The target was a DUF4326 domain-containing protein: MGRAKERIHMAIIHSIIGSNQEPSTVVVNKYKEPYDVYIGRGSLWGNPYTVQEHGRELCIAMYEQYIRARLHQEPDLYLQLLELKGKRLGCFCKPKPCHGDVLVRLIQEYSN

The starting binder was a nanobody, numbered sequentially along its chain: QVQLQESGGGLVQPGGSLRLSCAASGFTVNKYEMYWVRQAPEKGLEWVSTINYDEGDTYYKDSVKGRFTVSRDNAKNTLYLQMNSLKPEDAAQYYCARGVYIGGGKEILEYRGQGTQVTVSS

In silico complex, binder last:
């Protein structure tokens, strides 16, 4: 049984997940799929670096260092990160790699 | 302070073309997701197109893909919508809008201009 989504689409797709697993945390393209939480610029989870300035690979690596440092220094941020677990994280970048992939990995890491 | 001013609409025959402009001030267009939305009589606001704040990737409503092109000129702080192969169903008041995060995982579209009217008549 997945967590109930707040969005209208949840009522439509509530079905099944089932299986008996918790829903996976995934990054989705917000223009192509429903999402639960916006993670782009302006949000708590936004990447302050740009692909245009640094290239995609370095931009993502810089984001990882940035967000890990914040998690080390801000205990409340850790709790907010765990609140993303099981949710669809809305970004515009997919299917390209983006900073949301770092968040998914960190949620997994901190959940263990 | 934030201003958005649309222009370029008009009357065109089916199959014709128009290019809309959105002059922005009070913010820098390439730092936000920028949108074109439209409203036809008796309908709510409808999303048409987006250009994002990083690499400038573009997204379109299915019914306009291949016919409309969104772009921006950062030096002029201006957003454009090139509309080709116009159909009667495209007739609407067109607005540009800025995506703004308001917390709680939520985003709104901020539009402030008067819009520009596109009319397609046979």
């Amino acid at each position: 049984m997945g967590r109930a989504k707040e969005r209208i689409h949840m009522a439509i797709i509530h079905s099944i997940i089932g299986s008996n697993q918790e829903p996976s945390t995934v990054v989705v393209n917000k223009y192509k799929e429903p999402y639960d939480v916006y993670i782009g610029r302006g949000s708590l989870w936004g990447n302050p670096y740009t692909v245009q300035e640094h290239g995609r690979e370095l931009c993502i690596a810089m984001y990882e260092q940035y967000i890990r440092a914040r998690l080390h220094q801000e205990p409340d941020l850790y709790l907010q990160l765990l609140e993303l677990k099981g949710k669809r994280l809305g970004c515009f970048c997919k299917p390209k790699p983006c900073h949301g992939d770092v968040l998914v990995r960190l949620i997994q890491e901190y959940s263990n | 302070q934030v201003q958005l001013q649309e222009s370029g609409g008009g009357l065109v025959q089916p199959g014709g073309s128009l290019r809309l402009s959105c002059a922005a001030s009070g913010f820098t267009v390439n730092k936000y997701e920028m949108y074109w939305v439209r409203q036809a009589p008796e309908k709510g606001l409808e999303w048409v197109s987006t250009i994002n704040y990083d690499e400038g990737d573009t997204y379109y409503k299915d019914s306009v893909k291949g016919r409309f092109t969104v772009s921006r000129d950062n030096a002029k702080n201006t957003l454009y919508l090139q509309m080709n192969s116009l159909k009667p169903e495209d007739a609407a008041q067109y607005y540009c809008a800025r995506g703004v995060y308001i917390g709680g995982g939520k985003e709104i579209l901020e539009y402030r201009g008067q819009g520009t009217q596109v009319t397609v008549s046979s």

All structures and binding effects described here were computed, and none was measured in a laboratory.

## Design 1: Tyr59Ile

The binder's Tyr59, in the CDR2 loop, rested against target Tyr31 and hydrogen-bonded to the backbone of target Phe92. The predicted change in binding for Tyr59Ile was essentially none, so the starting sequence remained the parent, the best design so far.

In a shifted pose, isoleucine touched target Tyr31, Lys32 and Phe92. The new packing may have offset the lost hydrogen bond.

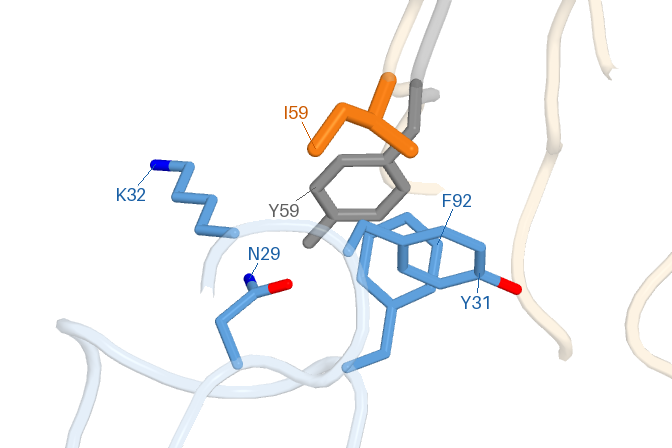
Tyr59Ile near target Tyr31, Lys32 and Phe92, with the old side chain gray, the new one orange and target residues blue. In every panel, a dashed line is a polar contact in that particular model; the description keeps to bonds found in a majority of the models.

## Design 2: Tyr53Ile + Gly105Leu

The binder's Tyr53, in CDR2, lay against target Arg41 and Phe92 and hydrogen-bonded to the Arg41 backbone. Its Gly105, in CDR3, shared a backbone hydrogen bond with target Tyr38. The prediction was that Tyr53Ile + Gly105Leu weakened binding.

No reliable pose emerged. Losing the ring or crowding the glycine's position could have been responsible.

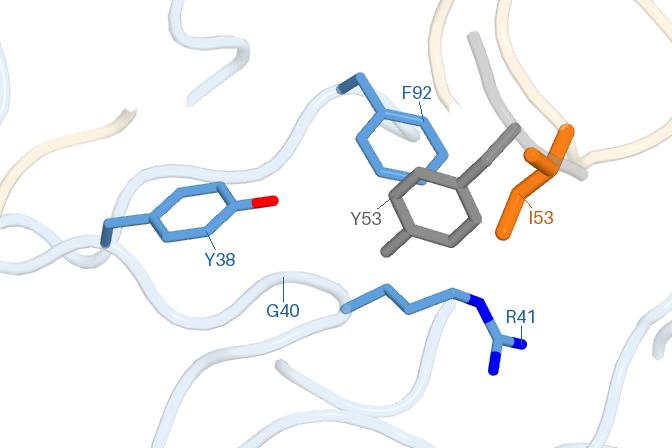
Tyr53Ile beside target Tyr38, Arg41 and Phe92.

## Design 3: Thr28Pro + Asp54Glu + Gly99Lys

The binder's Asp54, in CDR2, touched target Thr50 and Val51 and hydrogen-bonded to the backbone of Val51 and Gln52. Its Thr28 (CDR1) and Gly99 (CDR3) had no lasting contacts. This variant's modelled grip loosened.

Its placement was uncertain. Glutamate may have been too long for those bonds, though the other replacements could also have mattered.

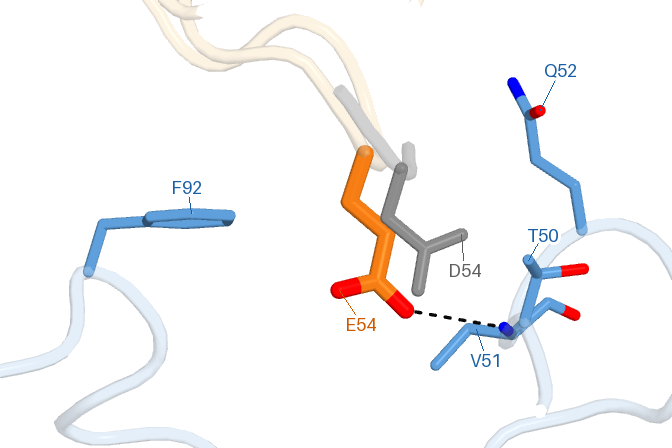
Asp54Glu beside target Thr50, Val51 and Gln52.

## Design 4: Lys31Glu + Tyr59Phe

The binder's Lys31, in CDR1, grazed target Arg41, while its Tyr59 spanned target Tyr31 and Phe92. Introducing Lys31Glu + Tyr59Phe gave tighter predicted binding, and this became the parent.

Glu31 still only brushed the arginine, and Phe59 kept the Tyr31 contact without the hydrogen bond. The pose moved, and binder Glu55 lost its salt bridge to target Lys96. Reversing a positive charge near Arg41 may have helped, but neither replacement was tried alone.

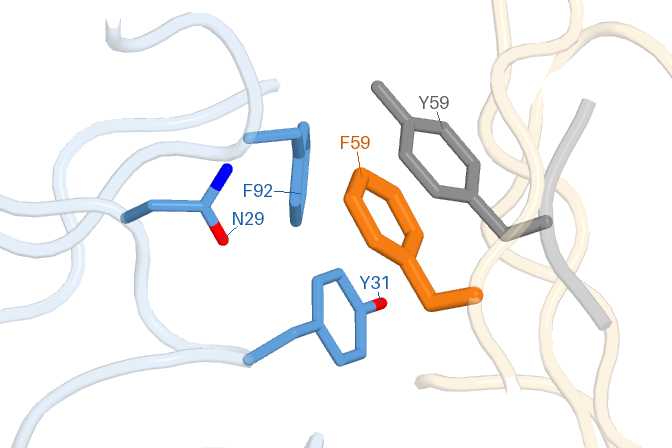
Tyr59Phe near target Asn29, Tyr31 and Phe92.

## Design 5: Glu55Asp

The binder's Glu55, in CDR2, touched target Val51 and formed a salt bridge with Arg56. Relative to the parent, Glu55Asp seemed to leave predicted complex formation unaffected, and it was not kept.

Aspartate preserved both contacts, suggesting that either acid could reach.

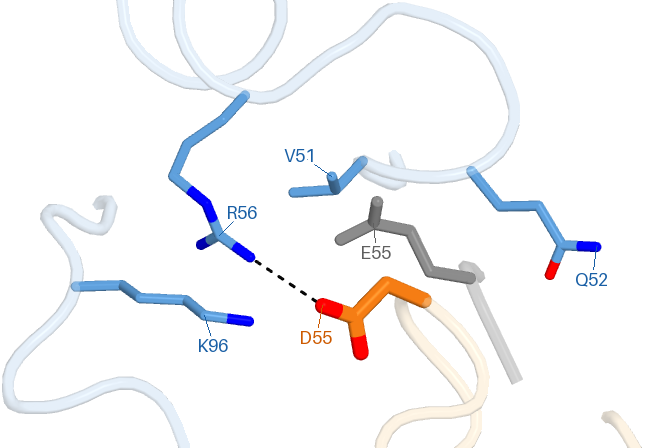
Glu55Asp near target Val51, Arg56 and Lys96.

## Design 6: Asp54Asn + Asp57Trp + Ile108Met

In the binder, Asp54 held the target backbone at Val51 and Gln52, nearby Asp57 skimmed target Phe92 and Lys96, and Ile108 in CDR3 had no regular partner. The computed change in binding was a large decrease.

The complex was poorly defined. Removing two negative charges near target Arg56 and Lys96 was one plausible cause.

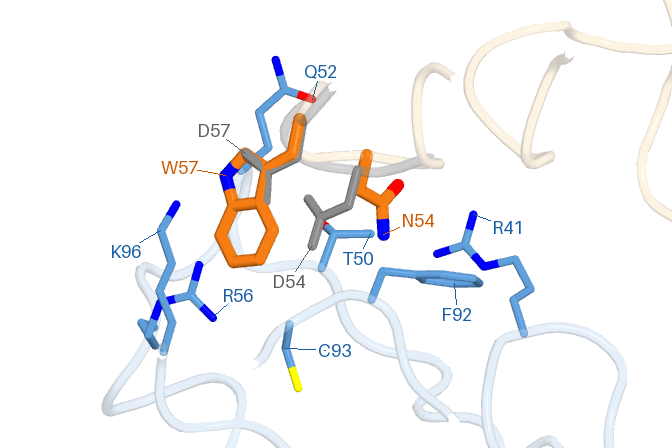
Asp54Asn + Asp57Trp laid onto the parent's pose, near target Arg56, Phe92 and Lys96.

## Design 7: Thr50Trp

The binder's Thr50, in CDR2, sat against target Tyr31. The prediction was that Thr50Trp greatly weakened binding.

No dependable arrangement appeared. Binder Tyr35, Trp47 and Phe59 also surrounded that target tyrosine, probably leaving little room for tryptophan.

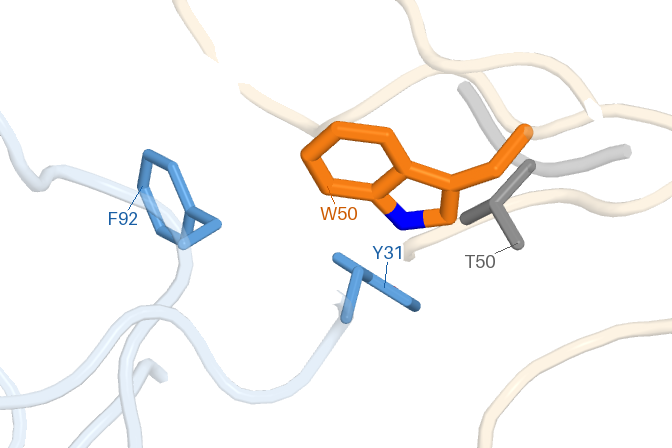
Thr50Trp beside target Tyr31 and Phe92.

## Design 8: Thr50Ser + Tyr53Arg + Glu107Gly

Binder Thr50 touched target Tyr31, and binder Tyr53 met target Arg41 and Phe92. In CDR3, Glu107 formed a salt bridge with target Lys30 and leaned on Tyr38. The variant's predicted grip loosened sharply.

Its contacts could not be trusted. The replacements removed a charge pair and put arginine beside arginine, either of which might have hurt.

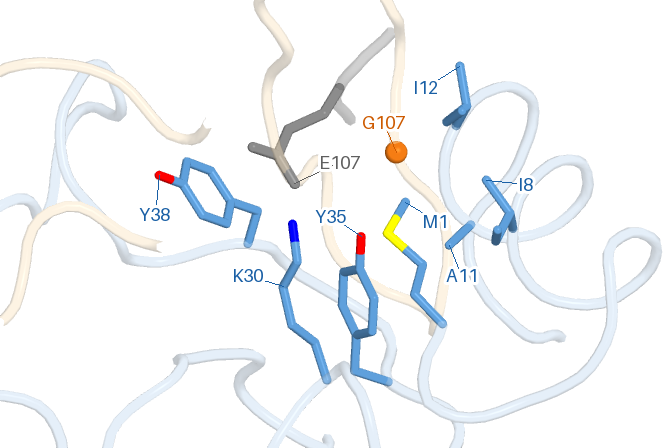
Glu107Gly laid onto the parent's pose, near target Lys30, Tyr35 and Tyr38.

## Design 9: Asp54Leu

The binder's Asp54 hydrogen-bonded to target Val51 and Gln52, at the start of a helix. Introducing Asp54Leu alone gave much looser predicted binding.

The binder found no convincing position. Exposed backbone NH groups at a helix's start often welcome aspartate, and leucine's side chain cannot accept their hydrogen bonds, which likely explained the loss.

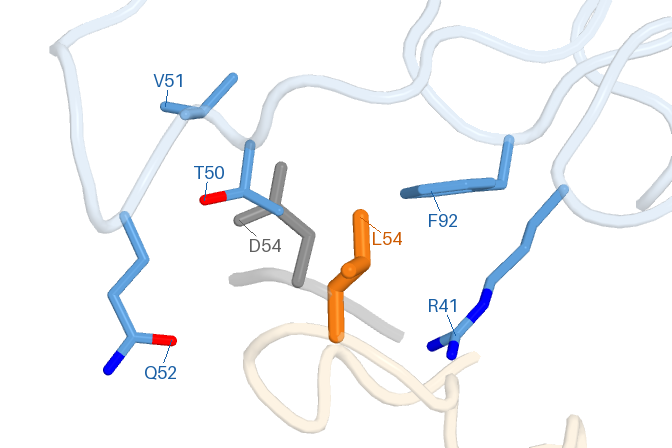
Asp54Leu near target Thr50, Val51 and Gln52.

## Design 10: Asp54Tyr + Lys106Val + Glu107Tyr

Binder Asp54 engaged that helix, Glu107 paired with target Lys30, and its CDR3 neighbour Lys106 made no consistent contact. Relative to the parent, these replacements seemed to strongly disfavor modelled complex formation.

The pose was unresolved, perhaps because two acidic anchors disappeared together.

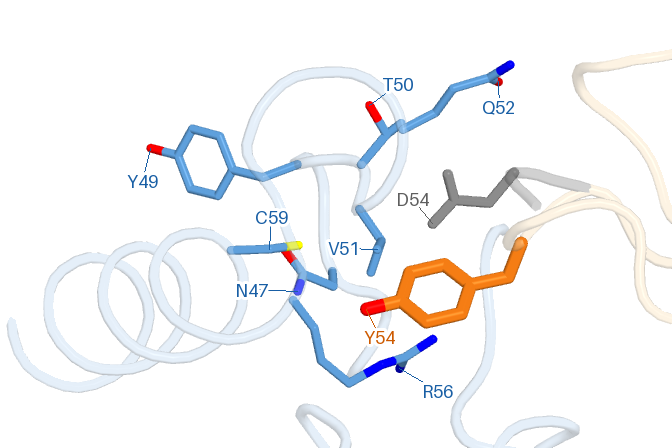
Asp54Tyr laid onto the parent's pose, near target Thr50, Val51 and Gln52.

## Design 11: Tyr53Gly

The binder's Tyr53 lay against target Arg41 and Phe92. The predicted change in binding for Tyr53Gly was a steep drop.

No clear docking remained. Glycine presumably left a gap and made the loop more flexible.

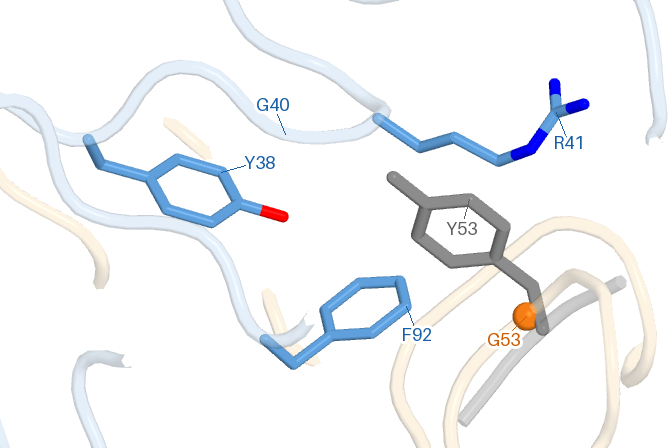
Tyr53Gly beside target Gly40, Arg41 and Phe92.

## Design 12: Tyr53Trp

Besides packing, the same binder tyrosine hydrogen-bonded to the backbone of target Arg41. The prediction was that Tyr53Trp weakened binding.

Tryptophan touched target Arg41 and Thr50 but lost Phe92 and the hydrogen bond. As the pose shifted, binder Glu55 regained target Lys96, while Glu33 in CDR1 lost its salt bridge to target Lys30. An aromatic ring alone apparently could not substitute for tyrosine's shape and hydroxyl.

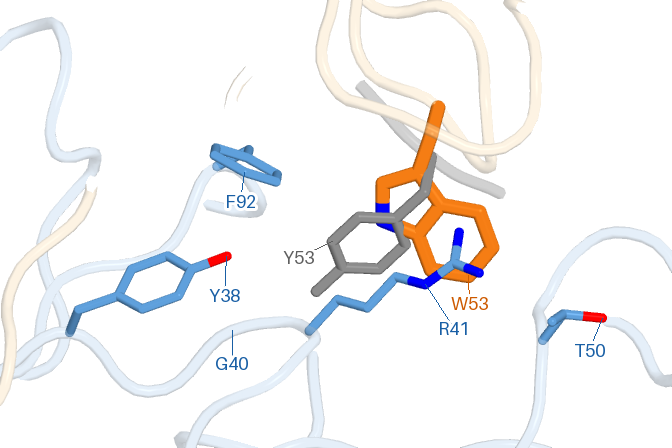
Tyr53Trp near target Arg41, Thr50 and Phe92.

## Design 13: Asp54Thr + Phe59Ser

Binder Asp54 held target Val51 and Gln52, and binder Phe59 covered target Tyr31. This variant's computed grip loosened greatly.

Its geometry was unreliable. Threonine lacked the charge and serine the ring, so both may have contributed.

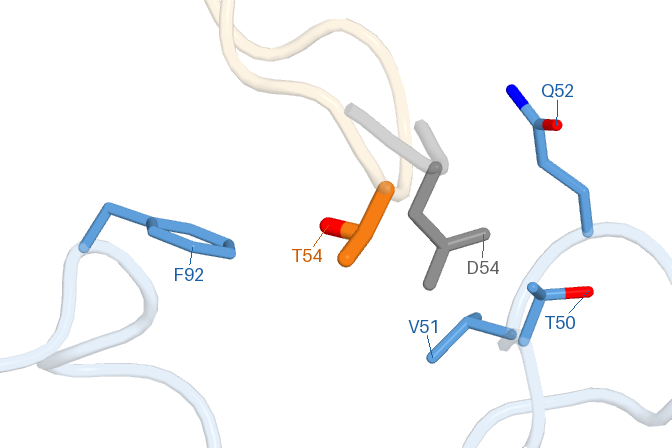
Asp54Thr beside target Thr50, Val51 and Gln52.

## Design 14: Glu33Arg + Tyr53Gly + Asp57Asn

Binder Glu33 paired with target Lys30 and hydrogen-bonded to Tyr31. Binder Tyr53 met target Arg41 and Phe92, while binder Asp57 grazed Phe92 and Lys96. Introducing the three replacements gave far looser predicted binding.

No credible pose resulted. Tyr53Gly had already been very costly alone, so any added repulsion between Arg33 and target Lys30 remained conjecture.

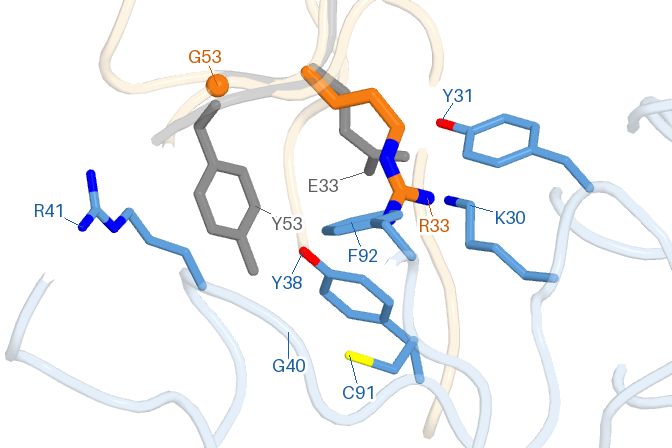
Glu33Arg + Tyr53Gly laid onto the parent's pose, near target Lys30, Tyr31 and Arg41.

## Design 15: Tyr53Arg + Tyr101Thr + Leu109Asp

Binder Tyr53 adjoined target Arg41 and Phe92. In CDR3, Tyr101 lay across target Tyr38, Gly42 and Ser43, and Leu109 just reached target Ile8. Relative to the parent, this combination seemed to heavily disfavor predicted complex formation.

The binder could not be placed with confidence, possibly because two aromatic surfaces were gone.

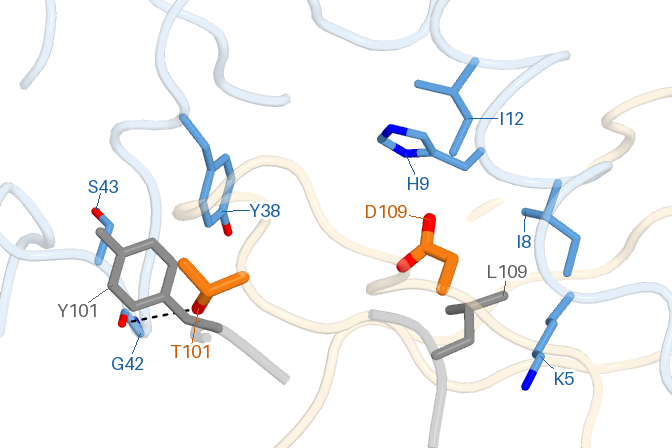
Tyr101Thr + Leu109Asp near target Ile8, Tyr38, Gly42 and Ser43.

## Design 16: Thr28Pro + Asn52Glu + Glu110Asp

The binder's Asn52, in CDR2, touched target Phe92, while its Thr28 and Glu110 (CDR3) had no stable partners. The predicted change in binding was an increase, making this the parent.

Glu52 kept the Phe92 contact, Pro28 stayed unengaged, and Asp110 brushed target Lys5. In the shifted pose, binder Glu55 paired with target Lys96 and binder Glu107 hydrogen-bonded to target Tyr35, while Gly105 lost its bond to target Tyr38. Extra negative charge may have suited this basic site, but no single replacement could be credited.

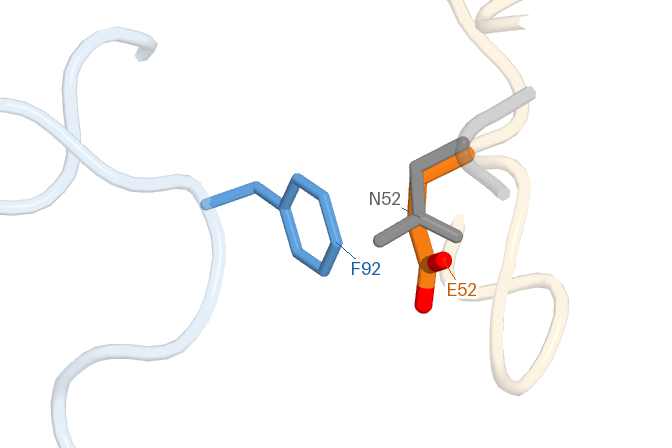
Asn52Glu beside target Phe92.

## Design 17: Asp54Trp + Glu107Met

Binder Asp54 now touched target Phe92 as well as the helix, and binder Glu107 engaged target Lys30, Tyr35 and Tyr38. The variant's modelled grip loosened dramatically.

Tryptophan spread onto target Asn47, Tyr49, Cys59 and Cys93, with its backbone bonded to Val51 and Gln52. Methionine retained only Tyr38. The broader packing in this shifted pose apparently could not repay the loss of two acids.

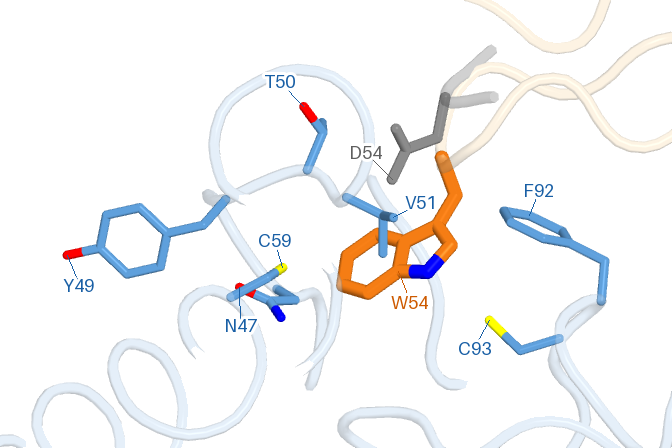
Asp54Trp among target Asn47, Tyr49, Cys59 and Phe92.

## Design 18: Leu109Arg

In the parent, binder Leu109 rested on target Ile8. The predicted grip of the Leu109Arg variant tightened greatly, and the replacement was kept.

Arginine made no persistent contact, so its own interactions did not explain the gain. The effect may have been indirect: as the pose moved, binder Glu33 reached target Phe92, and both Glu33 and Gly105 gained hydrogen bonds to target Tyr38, although binder Glu107 lost its bond to target Tyr35.

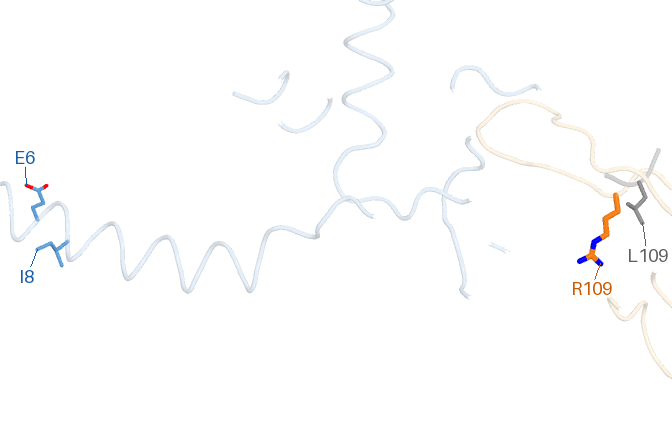
Leu109Arg near target Glu6 and Ile8.

## What the predictions favor

Design 18 was the best overall, with far stronger predicted binding than the start. It carried Thr28Pro + Lys31Glu + Asn52Glu + Tyr59Phe + Leu109Arg + Glu110Asp.

Its sequence was: QVQLQESGGGLVQPGGSLRLSCAASGFPVNEYEMYWVRQAPEKGLEWVSTIEYDEGDTFYKDSVKGRFTVSRDNAKNTLYLQMNSLKPEDAAQYYCARGVYIGGGKEIRDYRGQGTQVTVSS

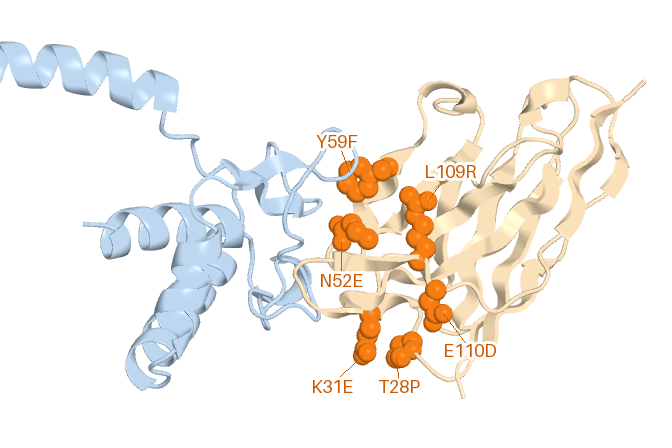
The final complex, with the target pale blue, the binder pale orange and side chains that differ from the start as orange spheres.

The predictions favor acids facing this target's basic residues: binder Glu33 and Glu107 at target Lys30, either acid at position 55 for target Arg56, and Asp57 at target Lys96. The clearest preferences are binder Asp54 at the start of the target helix and Tyr53 against target Arg41 and Phe92. Every design that replaced either fared worse.

Around target Tyr31, they favor a small binder residue at position 50, flanked by Tyr35, Trp47 and an aromatic or hydrophobic side chain at 59. Binder Tyr101 and the Gly105 backbone hold target Tyr38, and arginine is preferred to leucine at 109 despite having no steady partner. The predictions argue against crowding position 50, removing the tyrosine at 53, or trading anchoring acids for bulk, even when that bulk touches more of the target.